# Replacements in a nanobody against a MoaD/ThiS family protein

The target is a MoaD/ThiS family protein from Flavobacteriaceae.

Target sequence: MEITILTFGILSDLLEKEEFQVQLTPEMNVLNFKQYLLENFSKLNGYSNFSVAINETYASDDTIIKEKDIIALIPPVSGG

Starting nanobody, numbered sequentially along the chain: EVQLVESGGGLVQAGGSLRLSCVASGIIIEGKLMAWYRQPPGNERDWVATILEGRTHYADSVKGRFTVSRDNAKNTLYLQMNSLEPEDTATYYCWDLRNRIWGQGTLVTVSS

Modelled complex:
Amino acid sequence: MEITILTFGILSDLLEKEEFQVQLTPEMNVLNFKQYLLENFSKLNGYSNFSVAINETYASDDTIIKEKDIIALIPPVSGG
Amino acid sequence: EVQLVESGGGLVQAGGSLRLSCVASGIIIEGKLMAWYRQPPGNERDWVATILEGRTHYADSVKGRFTVSRDNAKNTLYLQMNSLEPEDTATYYCWDLRNRIWGQGTLVTVSS
């Protein structure tokens, strides 16, 4: 399934892309997707605490990714 | 037709404050992923901040000094900028994820 990924801030710098498409296995959840990213983009290894949003909604690790979803990778919430 | 219109920019001395506004039309911004970017003169656009579902995220260079908020009744996104520094000089843009559109920008100049 084809998924669009949008990145912000440091994540754009680490991935050298602000927007790109990836092919994922069907019915992959967010947890597995994070593992996929860390395996394919080793520069993320210091920054694995980013947030994932699917179609403008924050997603949990159990959320299933669907065909043509738009996934935003957002740097961690500022702790204050 | 979706439009974003930024305003509130101007000339300010270092240490000063400004509040930028981004008025949206053709889209309801409540609950949506919205962002602020800035483009320093002669440079590429840099990410400043993102807001989604009441959570805000900031670039390290502005954390603690800038605050994003929105007024859903006015369909307006705000960027409160405090403790401004000359390196904050840039044209500031708001951006919406759904349509991937930019406003026209509002220029902020911070003098030393």

Every binding outcome here is computed from a predicted structure, and neither structures nor outcomes are measured.

## Design 1: E53Q and R98E

In the binder's CDR2, E53 rests against target Y58 and hydrogen-bonds to its backbone, while R98 in CDR3 grazes target E56. With E53Q and R98E, the design ranks higher than the start and becomes the incumbent.

Q53 only brushes the target, E98 sits near the like-charged target E56, and binder K32 loses contact with that glutamate. However, binder T50 and R55 now reach target I74 and V77, and binder T56 pairs its backbone with target S78. These gains may outweigh the costs, though neither replacement can be credited alone.

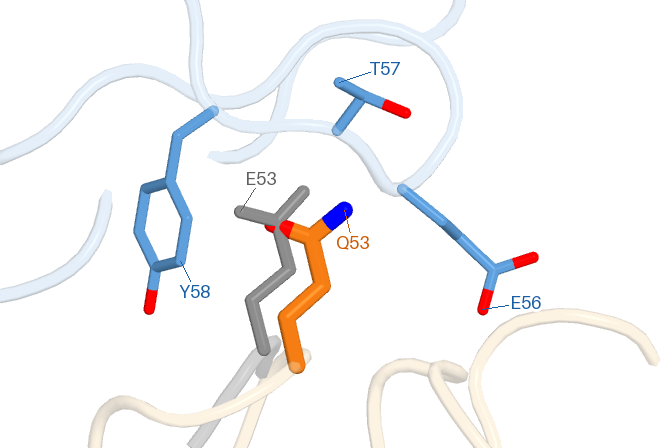
E53Q beside target E56, T57 and Y58, with the old side chain gray, the new one orange and target residues blue. The close-ups each come from a single predicted structure, whose polar contacts are dashed; a bond that most other predictions lack is treated as absent in the text.

## Design 2: L52Y

Binder L52 in CDR2 lies against target E56 and Y58. Replacing it with tyrosine greatly reduces predicted binding.

The variant cannot be placed reliably on the target. One possibility is that the rigid ring does not fit a site suited to leucine's shape.

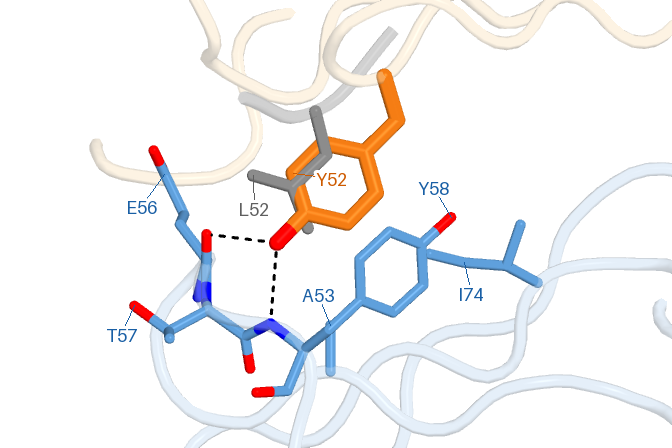
L52Y with target A53, E56, T57, Y58 and I74.

## Design 3: H57V

Binder H57 in CDR2 touches target Y58, I74 and V77, and hydrogen-bonds to Y58 and the P75 backbone. With valine here, predicted binding is essentially unchanged, and the incumbent stays.

V57 loses the hydrogen bonds but still meets target I74 and V77. Binder W47, T50 and R55 give up some packing, while K32 regains it. Covering the nonpolar I74 and V77 patch may matter more than the hydrogen bonds.

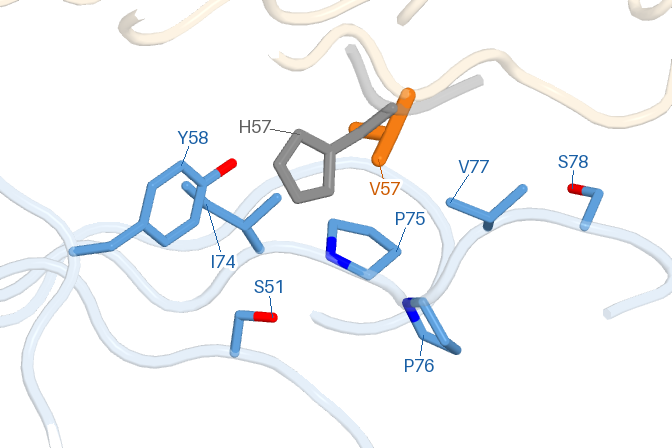
H57V with target Y58, I74, P75 and V77.

## Design 4: H57D

Aspartate now replaces the same histidine, which spans target Y58, I74 and V77. The predicted effect is strongly negative.

D57 touches only target I74. Binder T56 loses its backbone bond to target S78, although binder R55 gains a hydrogen bond to target S51. A short, charged side chain is probably costly to strip of water beside this nonpolar patch.

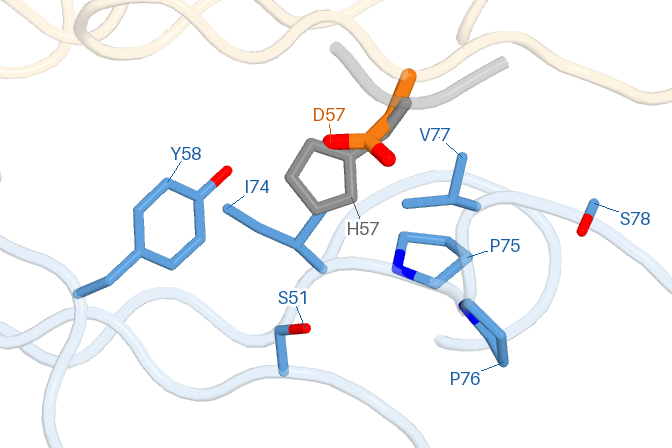
H57D with target S51, Y58, I74, V77 and S78.

## Design 5: Y58H

The binder's own Y58, in CDR2, leans on target S78. Its replacement by histidine improves predicted binding, so the incumbent now carries E53Q, Y58H and R98E.

H58 hydrogen-bonds to target S78 through both backbone and side chain, and binder T56 adds packing and hydrogen bonds with target G79. The smaller polar ring likely lets the target's C-terminal tail, where glycines leave the backbone accessible, settle along CDR2.

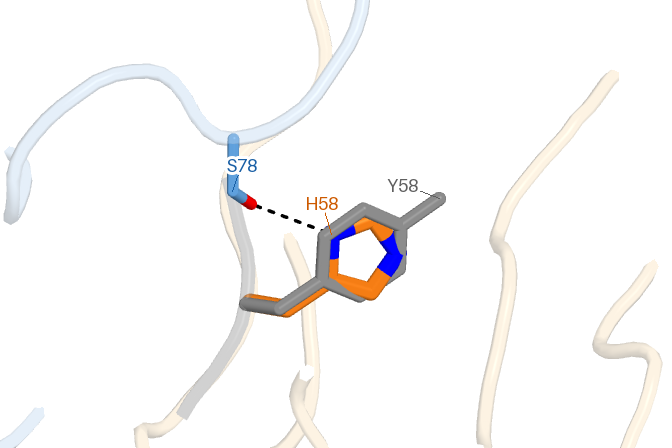
Binder Y58H beside target S78.

## Design 6: H57Q

Glutamine replaces binder H57, which in this incumbent also hydrogen-bonds to the target V77 backbone. The design ranks far lower.

Q57 keeps the hydrogen bond to target Y58 and contact with I74, but lets go of P75 and V77. Binder W47, T50 and L52 also lose interactions. Bonding to target Y58 appears insufficient without the fit against the neighboring loop.

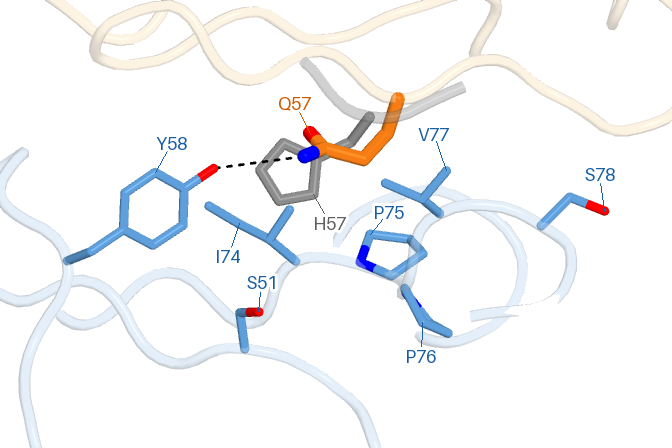
H57Q with target Y58, I74, P75 and V77.

## Design 7: R55F and H57L

Binder R55 and H57 both contact target Y58 and V77 from CDR2. When they become phenylalanine and leucine, predicted binding is sharply reduced.

No dependable model of the complex emerges. Although valine is tolerated at 57 in an earlier incumbent, nonpolar character alone seems insufficient for this pair. Either replacement could be responsible.

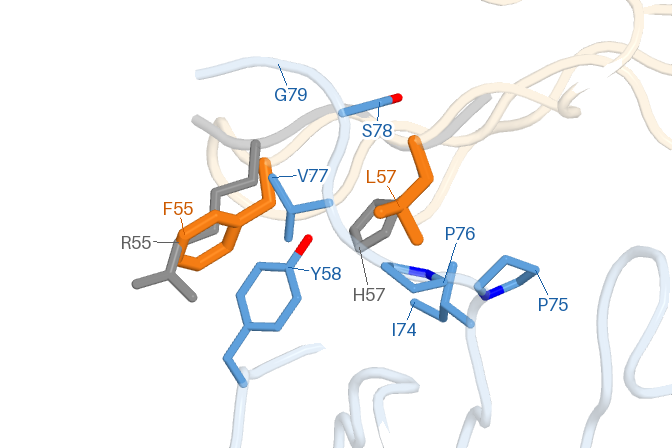
R55F and H57L laid onto the earlier design's pose, with target Y58, I74, P75 and V77.

## Design 8: L52A and H57Q

Binder L52 touches target E56 and Y58 and bonds to the latter through its backbone, while H57 bridges target Y58, I74 and V77. Combining L52A with H57Q has a large negative predicted effect.

The binder's placement is uncertain. H57Q is already damaging alone, so the cost of trimming leucine to alanine cannot be separated out.

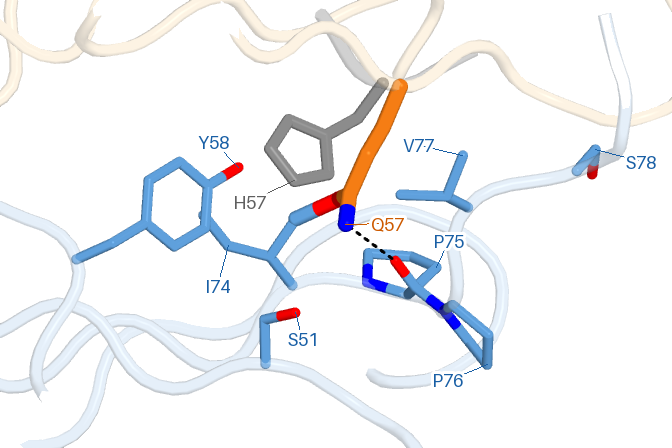
H57Q near target Y58, I74, V77 and S78.

## Design 9: L33W and G54M

Binder L33 in CDR1 sits against target F8 and E56, with a backbone hydrogen bond to E56, and G54 in CDR2 skims target G79 and G80. With L33W and G54M, the design ranks much lower than the incumbent.

There is no trustworthy pose to inspect. Tryptophan may crowd target F8, or methionine may disturb a turn that relies on glycine's flexibility.

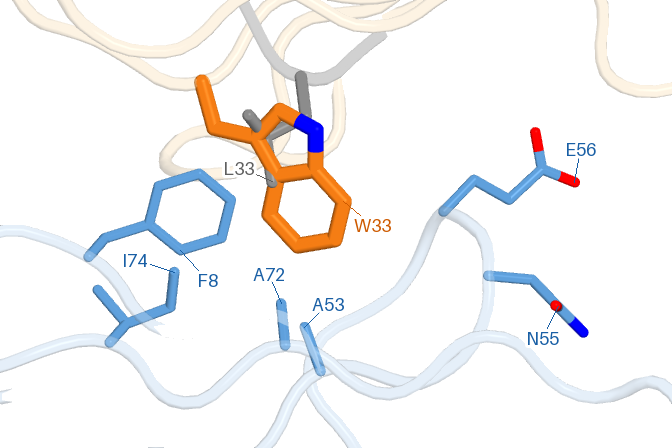
L33W with target F8, A53, E56, A72 and I74.

## Design 10: L33Y

Tyrosine replaces binder L33, next to target F8 and E56, with nothing else changed. Predicted binding is greatly reduced.

The complex is again unresolved, but this time the loss belongs to position 33 alone. Both aromatic replacements are consistent with a site that has room for leucine but not for a large ring.

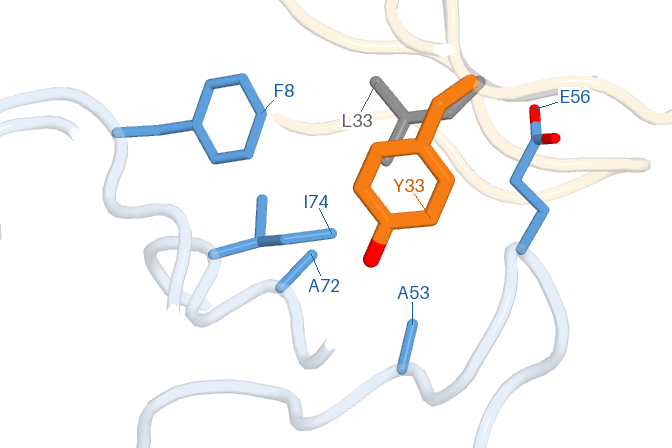
L33Y laid onto the earlier design's pose, with target F8, A53, E56, A72 and I74.

## Design 11: G54L and R55P

In CDR2, G54 lightly touches target G79 and G80, and R55 lies along target Y58 and V77. Changing them to leucine and proline gives a strongly negative predicted effect.

L54 grazes target Y58, while P55 keeps the V77 contact and bonds to Y58 through its backbone. Binder L52 gains contact with target T57 but loses its bond to Y58, and binder T56 loses its bonds to target G79. The pair probably reshapes the turn at the expense of the flanking hydrogen bonds.

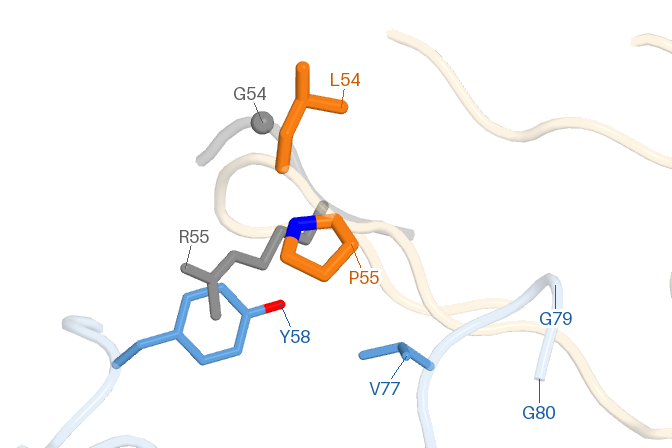
G54L and R55P with target Y58, V77, G79 and G80.

## Design 12: H57N

Asparagine takes the place of binder H57, between target Y58 and the stretch from I74 to V77. This design ranks far lower.

N57 retains target I74 and the bond to the P75 backbone, but loses Y58 and V77. Binder T50, L52 and R55 shed interactions too. Aspartate, glutamine and asparagine all lose target V77 whereas valine keeps it, which suggests that this contact matters.

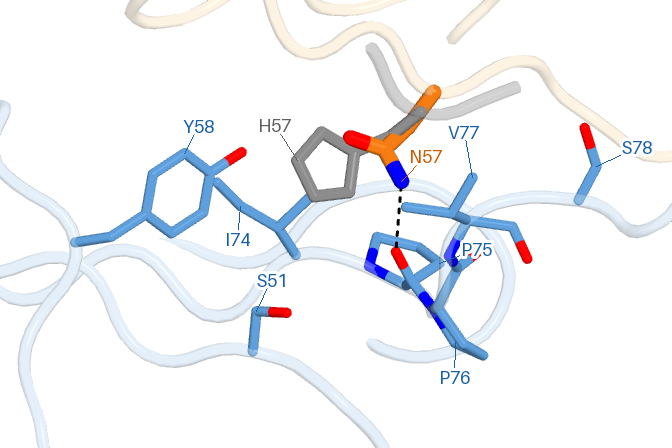
H57N with target Y58, I74, P75 and V77.

## Design 13: L97W and E98R

In CDR3, L97 contacts target L6 and E56, and E98 lies near that same glutamate. With L97W and E98R, which restores the starting arginine, predicted binding is greatly reduced.

The local contacts do not explain this: W97 adds target F8, I70 and A72, and R98 forms a salt bridge with target E56. Farther away, binder T56 loses its hold on target G79. The bulkier CDR3 may shift the binder enough to loosen the target's tail.

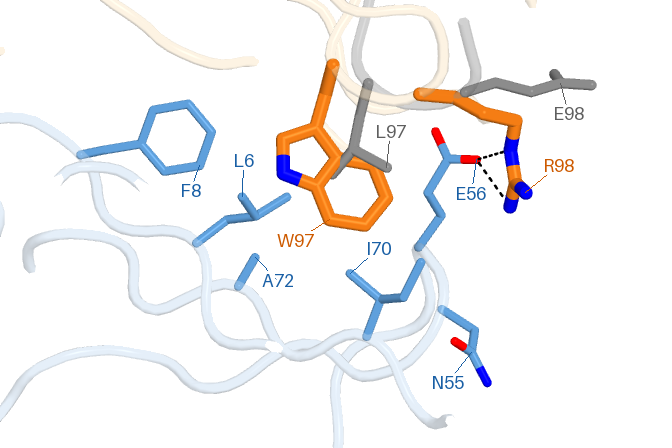
L97W and E98R with target L6, F8, E56, I70 and A72.

## Design 14: G54A and R100D

Binder G54 brushes target G79 and G80, while R100 in CDR3 forms a salt bridge with target E19. The predicted effect of G54A with R100D is large and negative.

The prediction offers no reliable arrangement. Aspartate would be expected to repel target E19, but alanine could also strain the CDR2 turn.

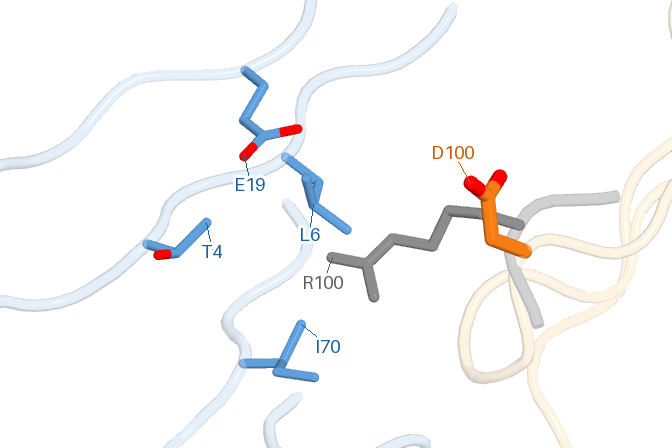
R100D with target T4, L6, E19 and I70.

## Design 15: L52N

Binder L52, against target E56 and Y58, becomes asparagine, which is similarly branched but polar. The design ranks much lower.

Its position on the target cannot be assigned with confidence. Taken with L52Y, this suggests that the site needs both leucine's shape and its nonpolar surface.

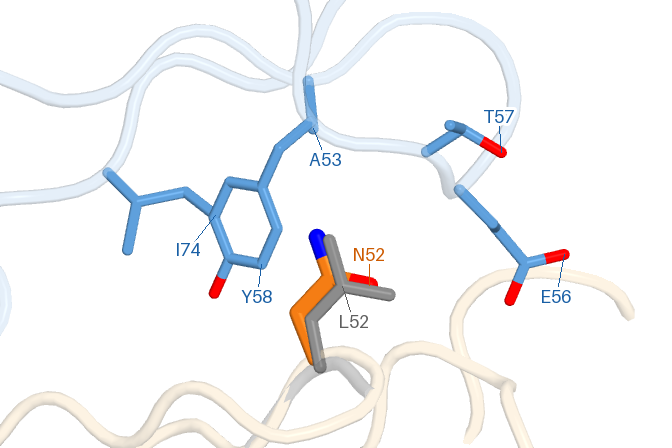
L52N laid onto the earlier design's pose, with target A53, E56, T57, Y58 and I74.

## Design 16: L52K and R100M

Lysine replaces binder L52, beside target E56 and Y58, and methionine replaces binder R100, the partner of target E19. Predicted binding is sharply reduced.

The binder adopts a different pose, with K52 against target E27 and M100 against target L31 and Q35. A charge at a nonpolar position, the missing salt bridge or both may disfavor the original site.

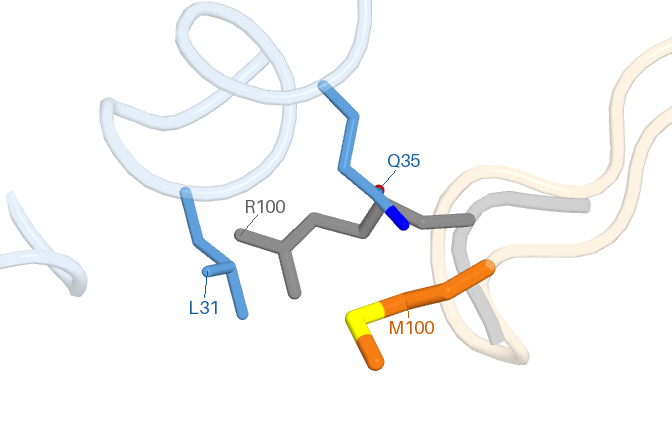
R100M with target L31 and Q35, the old binder laid onto the new pose.

## Design 17: L52E and H57Q

Binder L52 and H57, which both contact target Y58, become glutamate and glutamine. The design ranks far lower than the incumbent.

No convincing pose results. E52 could repel target E56, but H57Q alone is enough to cause a large predicted loss.

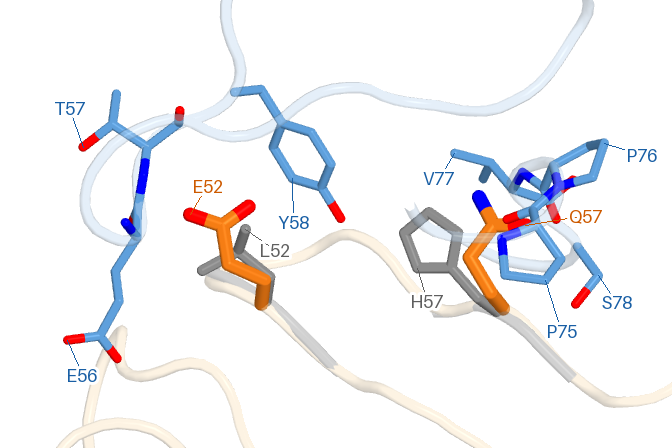
L52E and H57Q laid onto the earlier design's pose, with target E56, Y58, P75 and V77.

## The final design

Design 5, carrying E53Q, Y58H and R98E, is the best overall. It ranks far higher than the start, and its interface is predicted with confidence.

Final sequence: EVQLVESGGGLVQAGGSLRLSCVASGIIIEGKLMAWYRQPPGNERDWVATILQGRTHHADSVKGRFTVSRDNAKNTLYLQMNSLEPEDTATYYCWDLENRIWGQGTLVTVSS

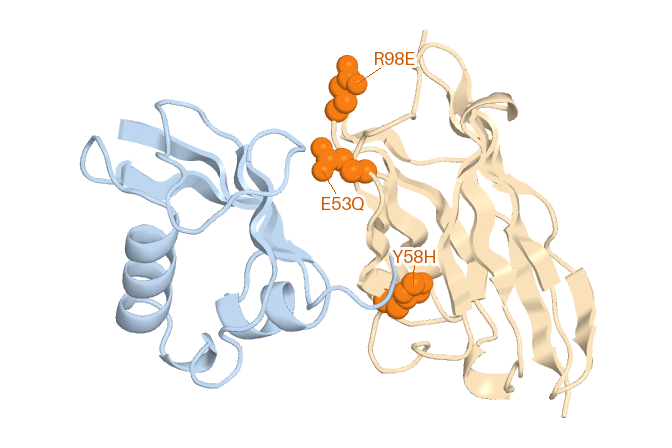
The whole final complex, with the target pale blue, the binder pale orange and the side chains changed by E53Q, Y58H and R98E as orange spheres.

## What this target wants from a binder

The predictions favor closely fitted nonpolar contacts together with hydrogen bonds to the target's tail. Leucine is preferred at binder 33, against target F8 and E56, and at 52, against target E56 and Y58. Binder 57 appears to need a side chain covering both target I74 and V77, as histidine does and as valine does in the one background tested. At binder 58, histidine is favored over tyrosine, joining T56 in holding target S78 and G79.

Binder W47 and W95 also cover target F8, though neither is varied. Keeping binder G54, R55, L97 and R100, with its salt bridge to target E19, is prudent, but the evidence comes only from paired replacements, as does the support for Q53 and E98.

The predictions disfavor tyrosine at 33 or 52, asparagine at 52, and aspartate, asparagine or glutamine at 57. Extra packing or a new salt bridge does not guarantee better predicted binding, so each local gain should be weighed against any loss of the hydrogen bonds along CDR2.